Q: The target is a HIT domain-containing protein from Tardiphaga: MAAPSWSLHEQLQQDTIDIGDLPLSRALVVKDAHYPWLMLVPRRADTTEIIDLDEVAQGQLMTEINRVGRALKEITKCDKLNVAALGNMVPQLHVHIIARRKTDAAWPRPIWGVMPPLAHDAAEVQRFISELRRKIWLG

The starting nanobody, numbered sequentially along its chain, is: EVQLVESGGGLVQAGESLRLSCAASGSILGAYLAGWYRQPPGKQREGVAAILNNGELIYAESVKGRFAISKANAKNTVYLQMNSLRPEDTAVYYCKVYIGLEDYWGQGTQVTVSS

Predicted complex (target, then binder):
Amino acid sequence: MAAPSWSLHEQLQQDTIDIGDLPLSRALVVKDAHYPWLMLVPRRADTTEIIDLDEVAQGQLMTEINRVGRALKEITKCDKLNVAALGNMVPQLHVHIIARRKTDAAWPRPIWGVMPPLAHDAAEVQRFISELRRKIWLG
Amino acid sequence: EVQLVESGGGLVQAGESLRLSCAASGSILGAYLAGWYRQPPGKQREGVAAILNNGELIYAESVKGRFAISKANAKNTVYLQMNSLRPEDTAVYYCKVYIGLEDYWGQGTQVTVSS
């Protein structure tokens, strides 16, 4: 029997822009212009929680969170990063990495439930993605 | 496990072109990243160009429009076409592939651009 293949959950695909793959995770930008908001989705079949990953994959996930988080902080100069895995609506394991400013729309609260999503300006989001790609893969 | 050997470096004048090749001893088909990095004299190594496994091409701003990265999976080779070379492109150029959880680097090839 062939091993199960992995695919990005349909809702996550709808809500994000693909920026590239790291060894474990697909890196994505969330479609909400209120916040610089990234997502890592480990490419492991049948994985809904961090504890479903073996220890090597858990370590790799943390490494990727660190690499992406450093890139995001350098680009945005944010006041704080928020890192969260919230799977009640979409069970596929995904990790949010969000640049927070004291002036953002939700500060000091978590961003969920505060504002409806805001569409990005197409040119601005592409410049942001280009910067992210350079920092993450060329940095 | 994978050995990378760069070639195609040399001395050229500003405005000229060079093509770098990076031959891998094994398959690069599964690489998450294949790319080129450079270390200018007295500076830290910096990224130049990369191909991600989703097909996206990434270039440093300083080389965008002048350099083109490509790969030939059947030949296990990564290329860097460098056009309109400038003295500031002078550096040792390194090939890198990222397979599994490991970075594999070549030995480097010198590119010197005289004005």

A: The structures and binding effects described here may be plausible, but they are predictions, not measurements.

Q: Is complex formation favoured or disfavoured by N54D with Y59H, both in the binder's CDR2?

A: Disfavoured, in the prediction. The binder's N54 only grazes target D18 and G20, and aspartate puts a negative charge near D18, which probably repels it. H59, like the tyrosine, hardly reaches target R134 and L138. Binder L101 also loses contact with target Q60. The starting sequence remains the working design.

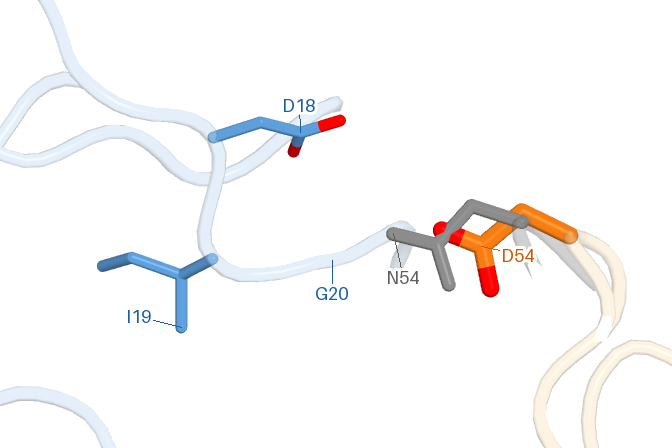
N54D near target D18, I19 and G20, with the old side chain gray, the new one orange and target residues blue. Only one of the repeated predictions is pictured each time, with dashes for its possible hydrogen bonds; the description keeps to bonds found in a majority of the models.

Q: In which direction does N54D with I58V push binding?

A: Downward, as modelled, with no reliable pose to inspect. In the working design, I58 of CDR2 rests against the target's helical residues R133, R134, W137 and L138. The shorter valine may fill that space less well, and D54 may again be repelled.

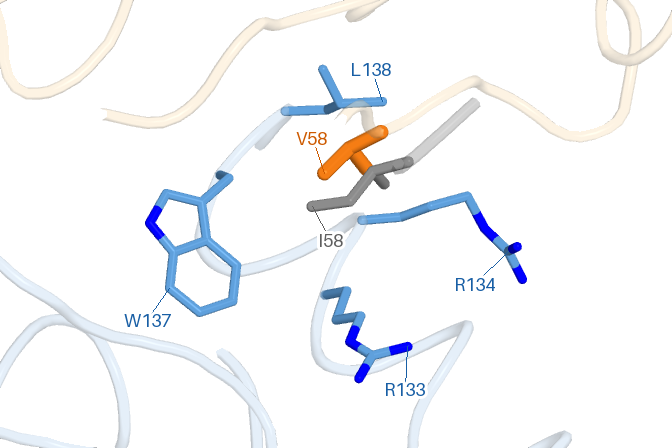
I58V beside target R133, R134, W137 and L138.

Q: Should L52G with G100Y bind worse than the working design?

A: Yes, far worse by prediction, and the binder cannot be placed confidently. Glycine removes the CDR2 leucine that lies against target W137, plausibly costing hydrophobic contact. In CDR3, tyrosine adds bulk where G100 just brushes target P23. Either could be responsible.

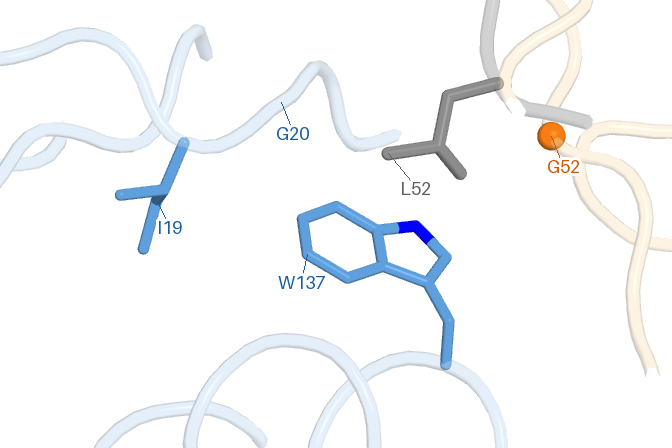
L52G near target I19, G20 and W137.

Q: How do I58P and Y59W affect recognition of the target?

A: Predicted recognition suffers greatly, and the pose is uncertain. Proline removes the isoleucine that fits against the target helix and may distort the binder's backbone. Tryptophan enlarges a neighbour that makes little contact.

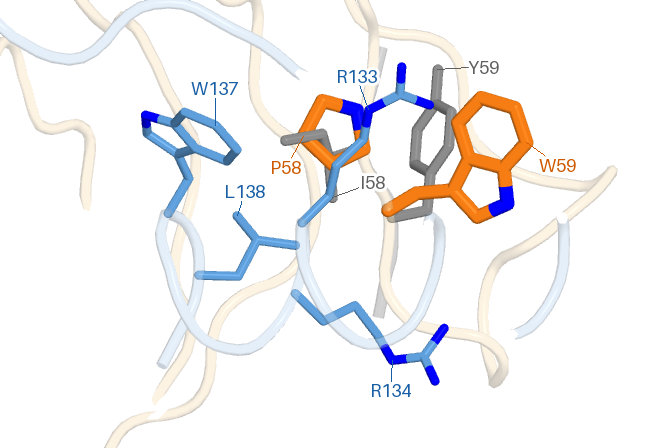
I58P and Y59W by target R133, R134, W137 and L138.

Q: Tell me whether Y32L in CDR1, with L101F in CDR3, affects binding.

A: It seems to: computed binding improves, and this becomes the working design. L32 still lies against target P23, though without the tyrosine's hydrogen bond to its backbone. F101 gives up the leucine's contact with target Q60 and only skims P23. These contacts don't explain the gain, and neither substitution can be credited alone.

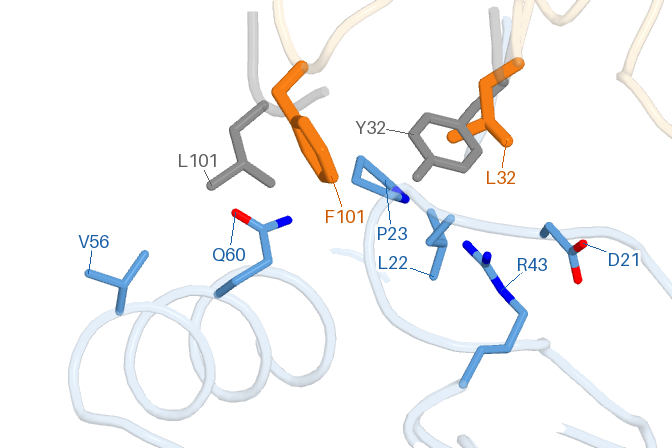
Y32L and L101F with target D21, L22, P23, R43, V56 and Q60.

Q: Do E56D and I58V, in CDR2, favour or disfavour the complex?

A: They are predicted to disfavour it. The binder's D56 keeps the salt bridge to target R133 but loses the glutamate's packing against it. V58 still meets target R133, R134 and L138, but no longer W137. Each side chain is a carbon shorter, which probably loosens the fit.

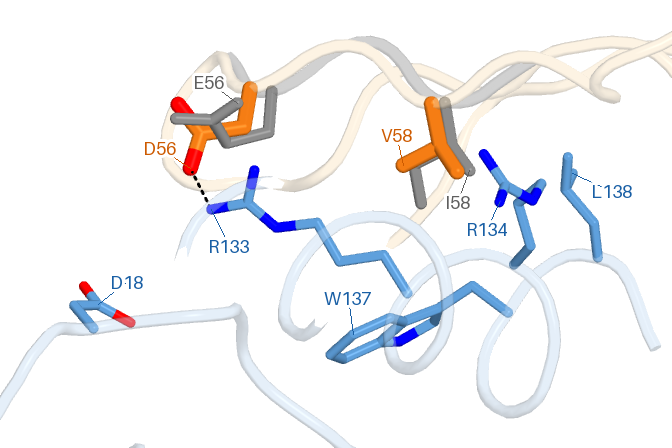
I58V and E56D near target D18, R133, R134, W137 and L138.

Q: Which way does I58K with Y98N move binding?

A: Steeply downward in the model, with no dependable pose. Lysine replaces a snug hydrophobic residue with a positive charge near target R133 and R134. Asparagine removes the CDR3 ring that lies against target P23. Both could plausibly hurt.

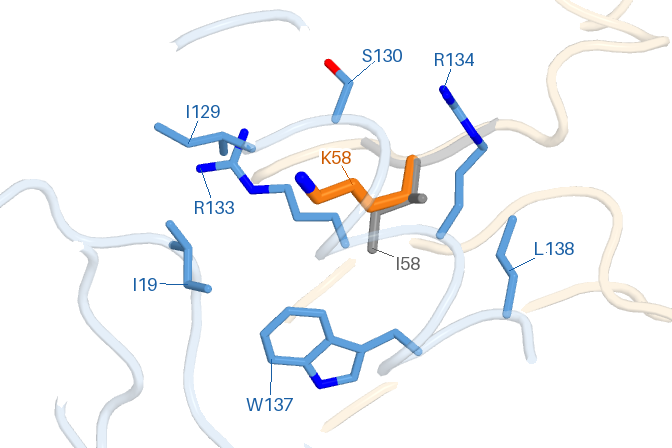
I58K, laid onto the earlier design's pose, near target R133, R134, W137 and L138.

Q: Would L29F with N54R bind worse than the working design?

A: No, it is expected to bind far better, and both substitutions are carried forward. Where N54 made only glancing contact, R54 forms salt bridges with target D18 and D21 and lies against target R26, despite their shared charge. Binder L32 gains contact with target D21 and L22, while binder E56 leaves target R133 and ends up near the like-charged D18. Position 29, in CDR1, has no steady contact before or after. The new charge pairing is the likely explanation, though an indirect effect of F29 remains possible.

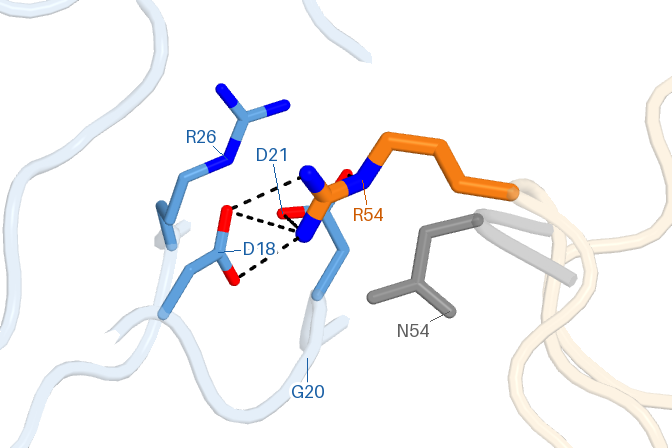
N54R with target D18, G20, D21 and R26.

Q: What do L52M and Y59R do to recognition?

A: Modelled recognition suffers. M52 rests on target W137 as the leucine does, and R59 remains at the fringe of target R134 and L138. The contacts offer no clear reason, although methionine is more flexible and the arginine adds positive charge near R134.

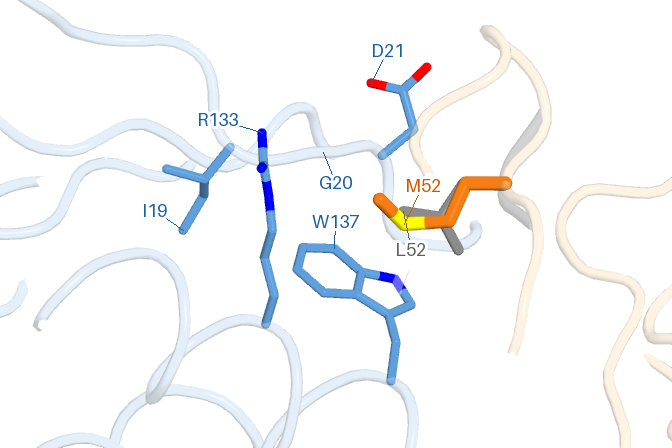
L52M near target D21, R133 and W137.

Q: Does restoring the starting residues with L32Y and R54N affect binding?

A: It appears to: predicted binding weakens greatly. N54 only grazes target D18, G20 and D21, so the arginine's salt bridges are gone. Y32 keeps target P23 but loses D21 and L22, and binder N53 loses its hydrogen bond to D21. Binder E56 regains its salt bridge to target R133, apparently too little to compensate.

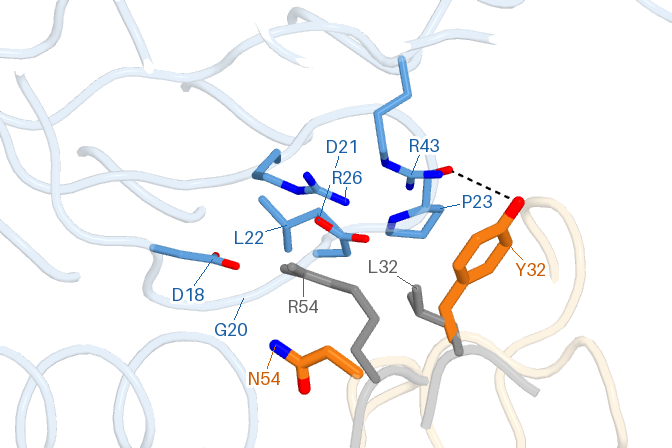
L32Y and R54N with target D18, D21, L22, P23 and R26.

Q: Is complex formation favoured by A50L with R54G, both in CDR2?

A: It is strongly disfavoured in the prediction. G54 has no lasting contact in place of the salt bridges. L50 presses against target W137 and L138, where alanine hardly reached L138, but binder L33 loses its packing on W137 and framework Y37 its hydrogen bond to that residue's backbone. The larger side chain may be displacing useful neighbours.

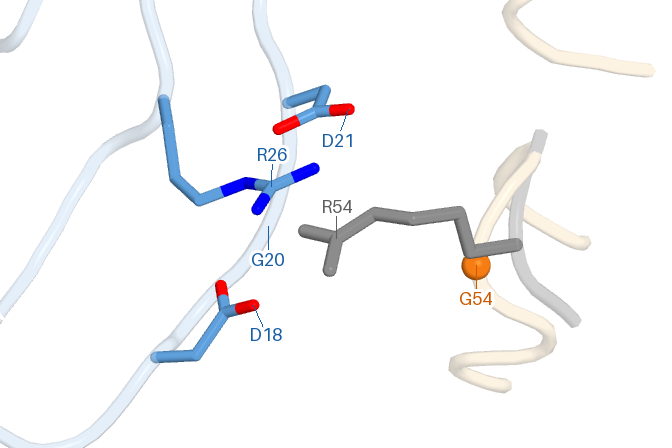
R54G near target D18, G20, D21 and R26.

Q: Where do L52P and Y59F take binding?

A: Far downward, as computed. P52 abandons target W137 and barely reaches R133, while F59 stays as peripheral as the tyrosine. Binder L32 also loses target D21 and L22, and binder N53 its hydrogen bond to D21. Proline may reshape CDR2 as well as removing the leucine's contact.

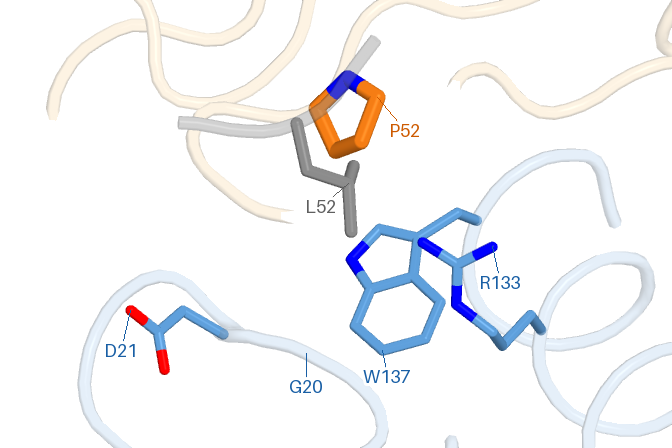
L52P near target G20, D21, R133 and W137.

Q: Should L32H with R54W bind worse than the working design?

A: Yes, the prediction is much worse. W54 spreads over target D18, G20, D21 and R26 but cannot form salt bridges, suggesting that coverage does not replace charge here. H32 touches target P23 and hydrogen-bonds to its backbone, but loses the leucine's contacts with D21 and L22.

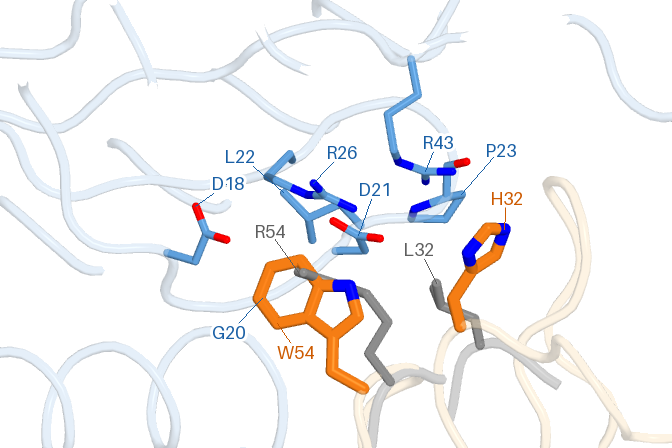
R54W and L32H with target D18, G20, D21, P23 and R26.

Q: What is the effect of L32Y with N53S on recognition?

A: Recognition is expected to suffer. Y32 again keeps target P23 while losing D21 and L22. In CDR2, N53 both packs against and hydrogen-bonds to target D21, which the shorter serine scarcely reaches. Both substitutions thus reduce contact around D21, a plausible cause.

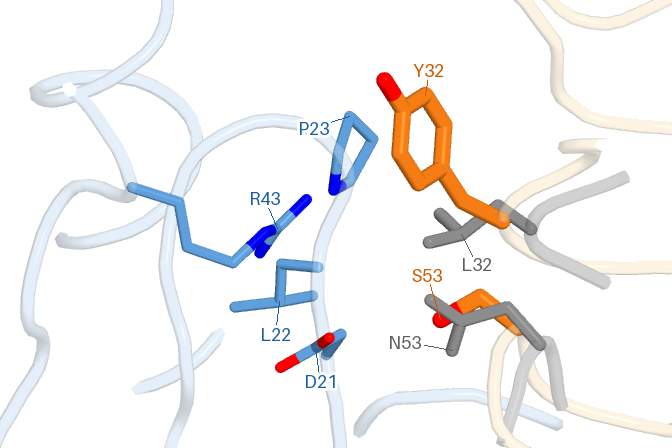
L32Y and N53S near target D21, L22, P23 and R43.

Q: Tell me whether L33V with R54F affects binding.

A: It seems to: modelled binding weakens sharply. F54 touches target D21 but has none of the arginine's salt bridges. In CDR1, V33 hardly reaches target W137, which the leucine packs against, and binder L32 loses target D21 and L22. Lost charge pairing and looser packing may both contribute.

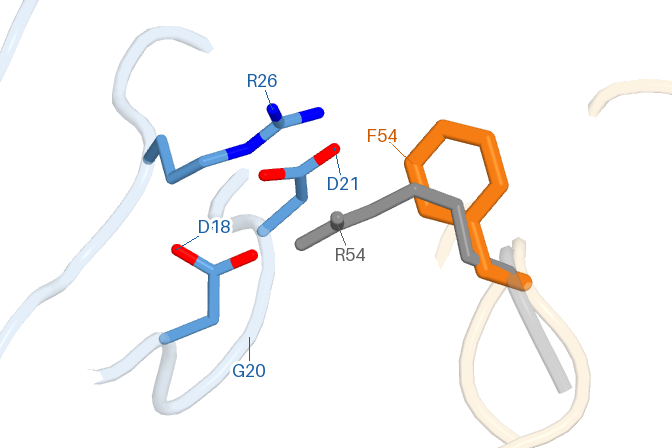
R54F with target D18, G20, D21 and R26.

Q: Which design comes out best overall?

A: The one carrying L29F, Y32L, N54R and L101F. It is predicted to bind far better than the start, with a confidently modelled interface: EVQLVESGGGLVQAGESLRLSCAASGSIFGALLAGWYRQPPGKQREGVAAILNRGELIYAESVKGRFAISKANAKNTVYLQMNSLRPEDTAVYYCKVYIGFEDYWGQGTQVTVSS

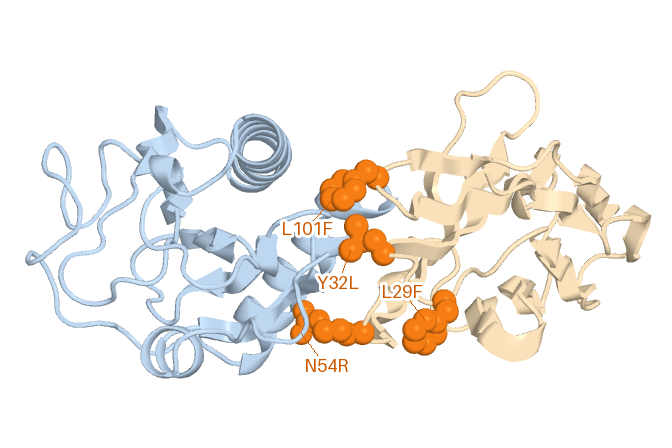
The whole final complex, with the target pale blue, the binder pale orange and side chains that differ from the start as orange spheres.

Q: What does this target want from a binder?

A: The predictions favour arginine at binder position 54, pairing with target D18 and D21. Every design that replaces it fares far worse, though each has a second substitution too. Beside it, they favour N53 hydrogen-bonding to D21 and leucine at 32 covering target D21, L22 and P23, with binder Y98 and F101 also against P23.

At the target helix, they favour full-sized aliphatic side chains: binder L33 and L52 on W137, and I58 against R133, R134, W137 and L138. In the binder's framework, Y37 hydrogen-bonds to the W137 backbone and packs on L138, while E61 pairs with R134. Binder E56's salt bridge to R133 appears dispensable, since the best design lacks it.

On the evidence of these paired substitutions, the predictions argue against an acidic or neutral residue at binder position 54, shorter side chains at 33, 52, 53 or 58, proline at 52 or 58, and lysine at 58.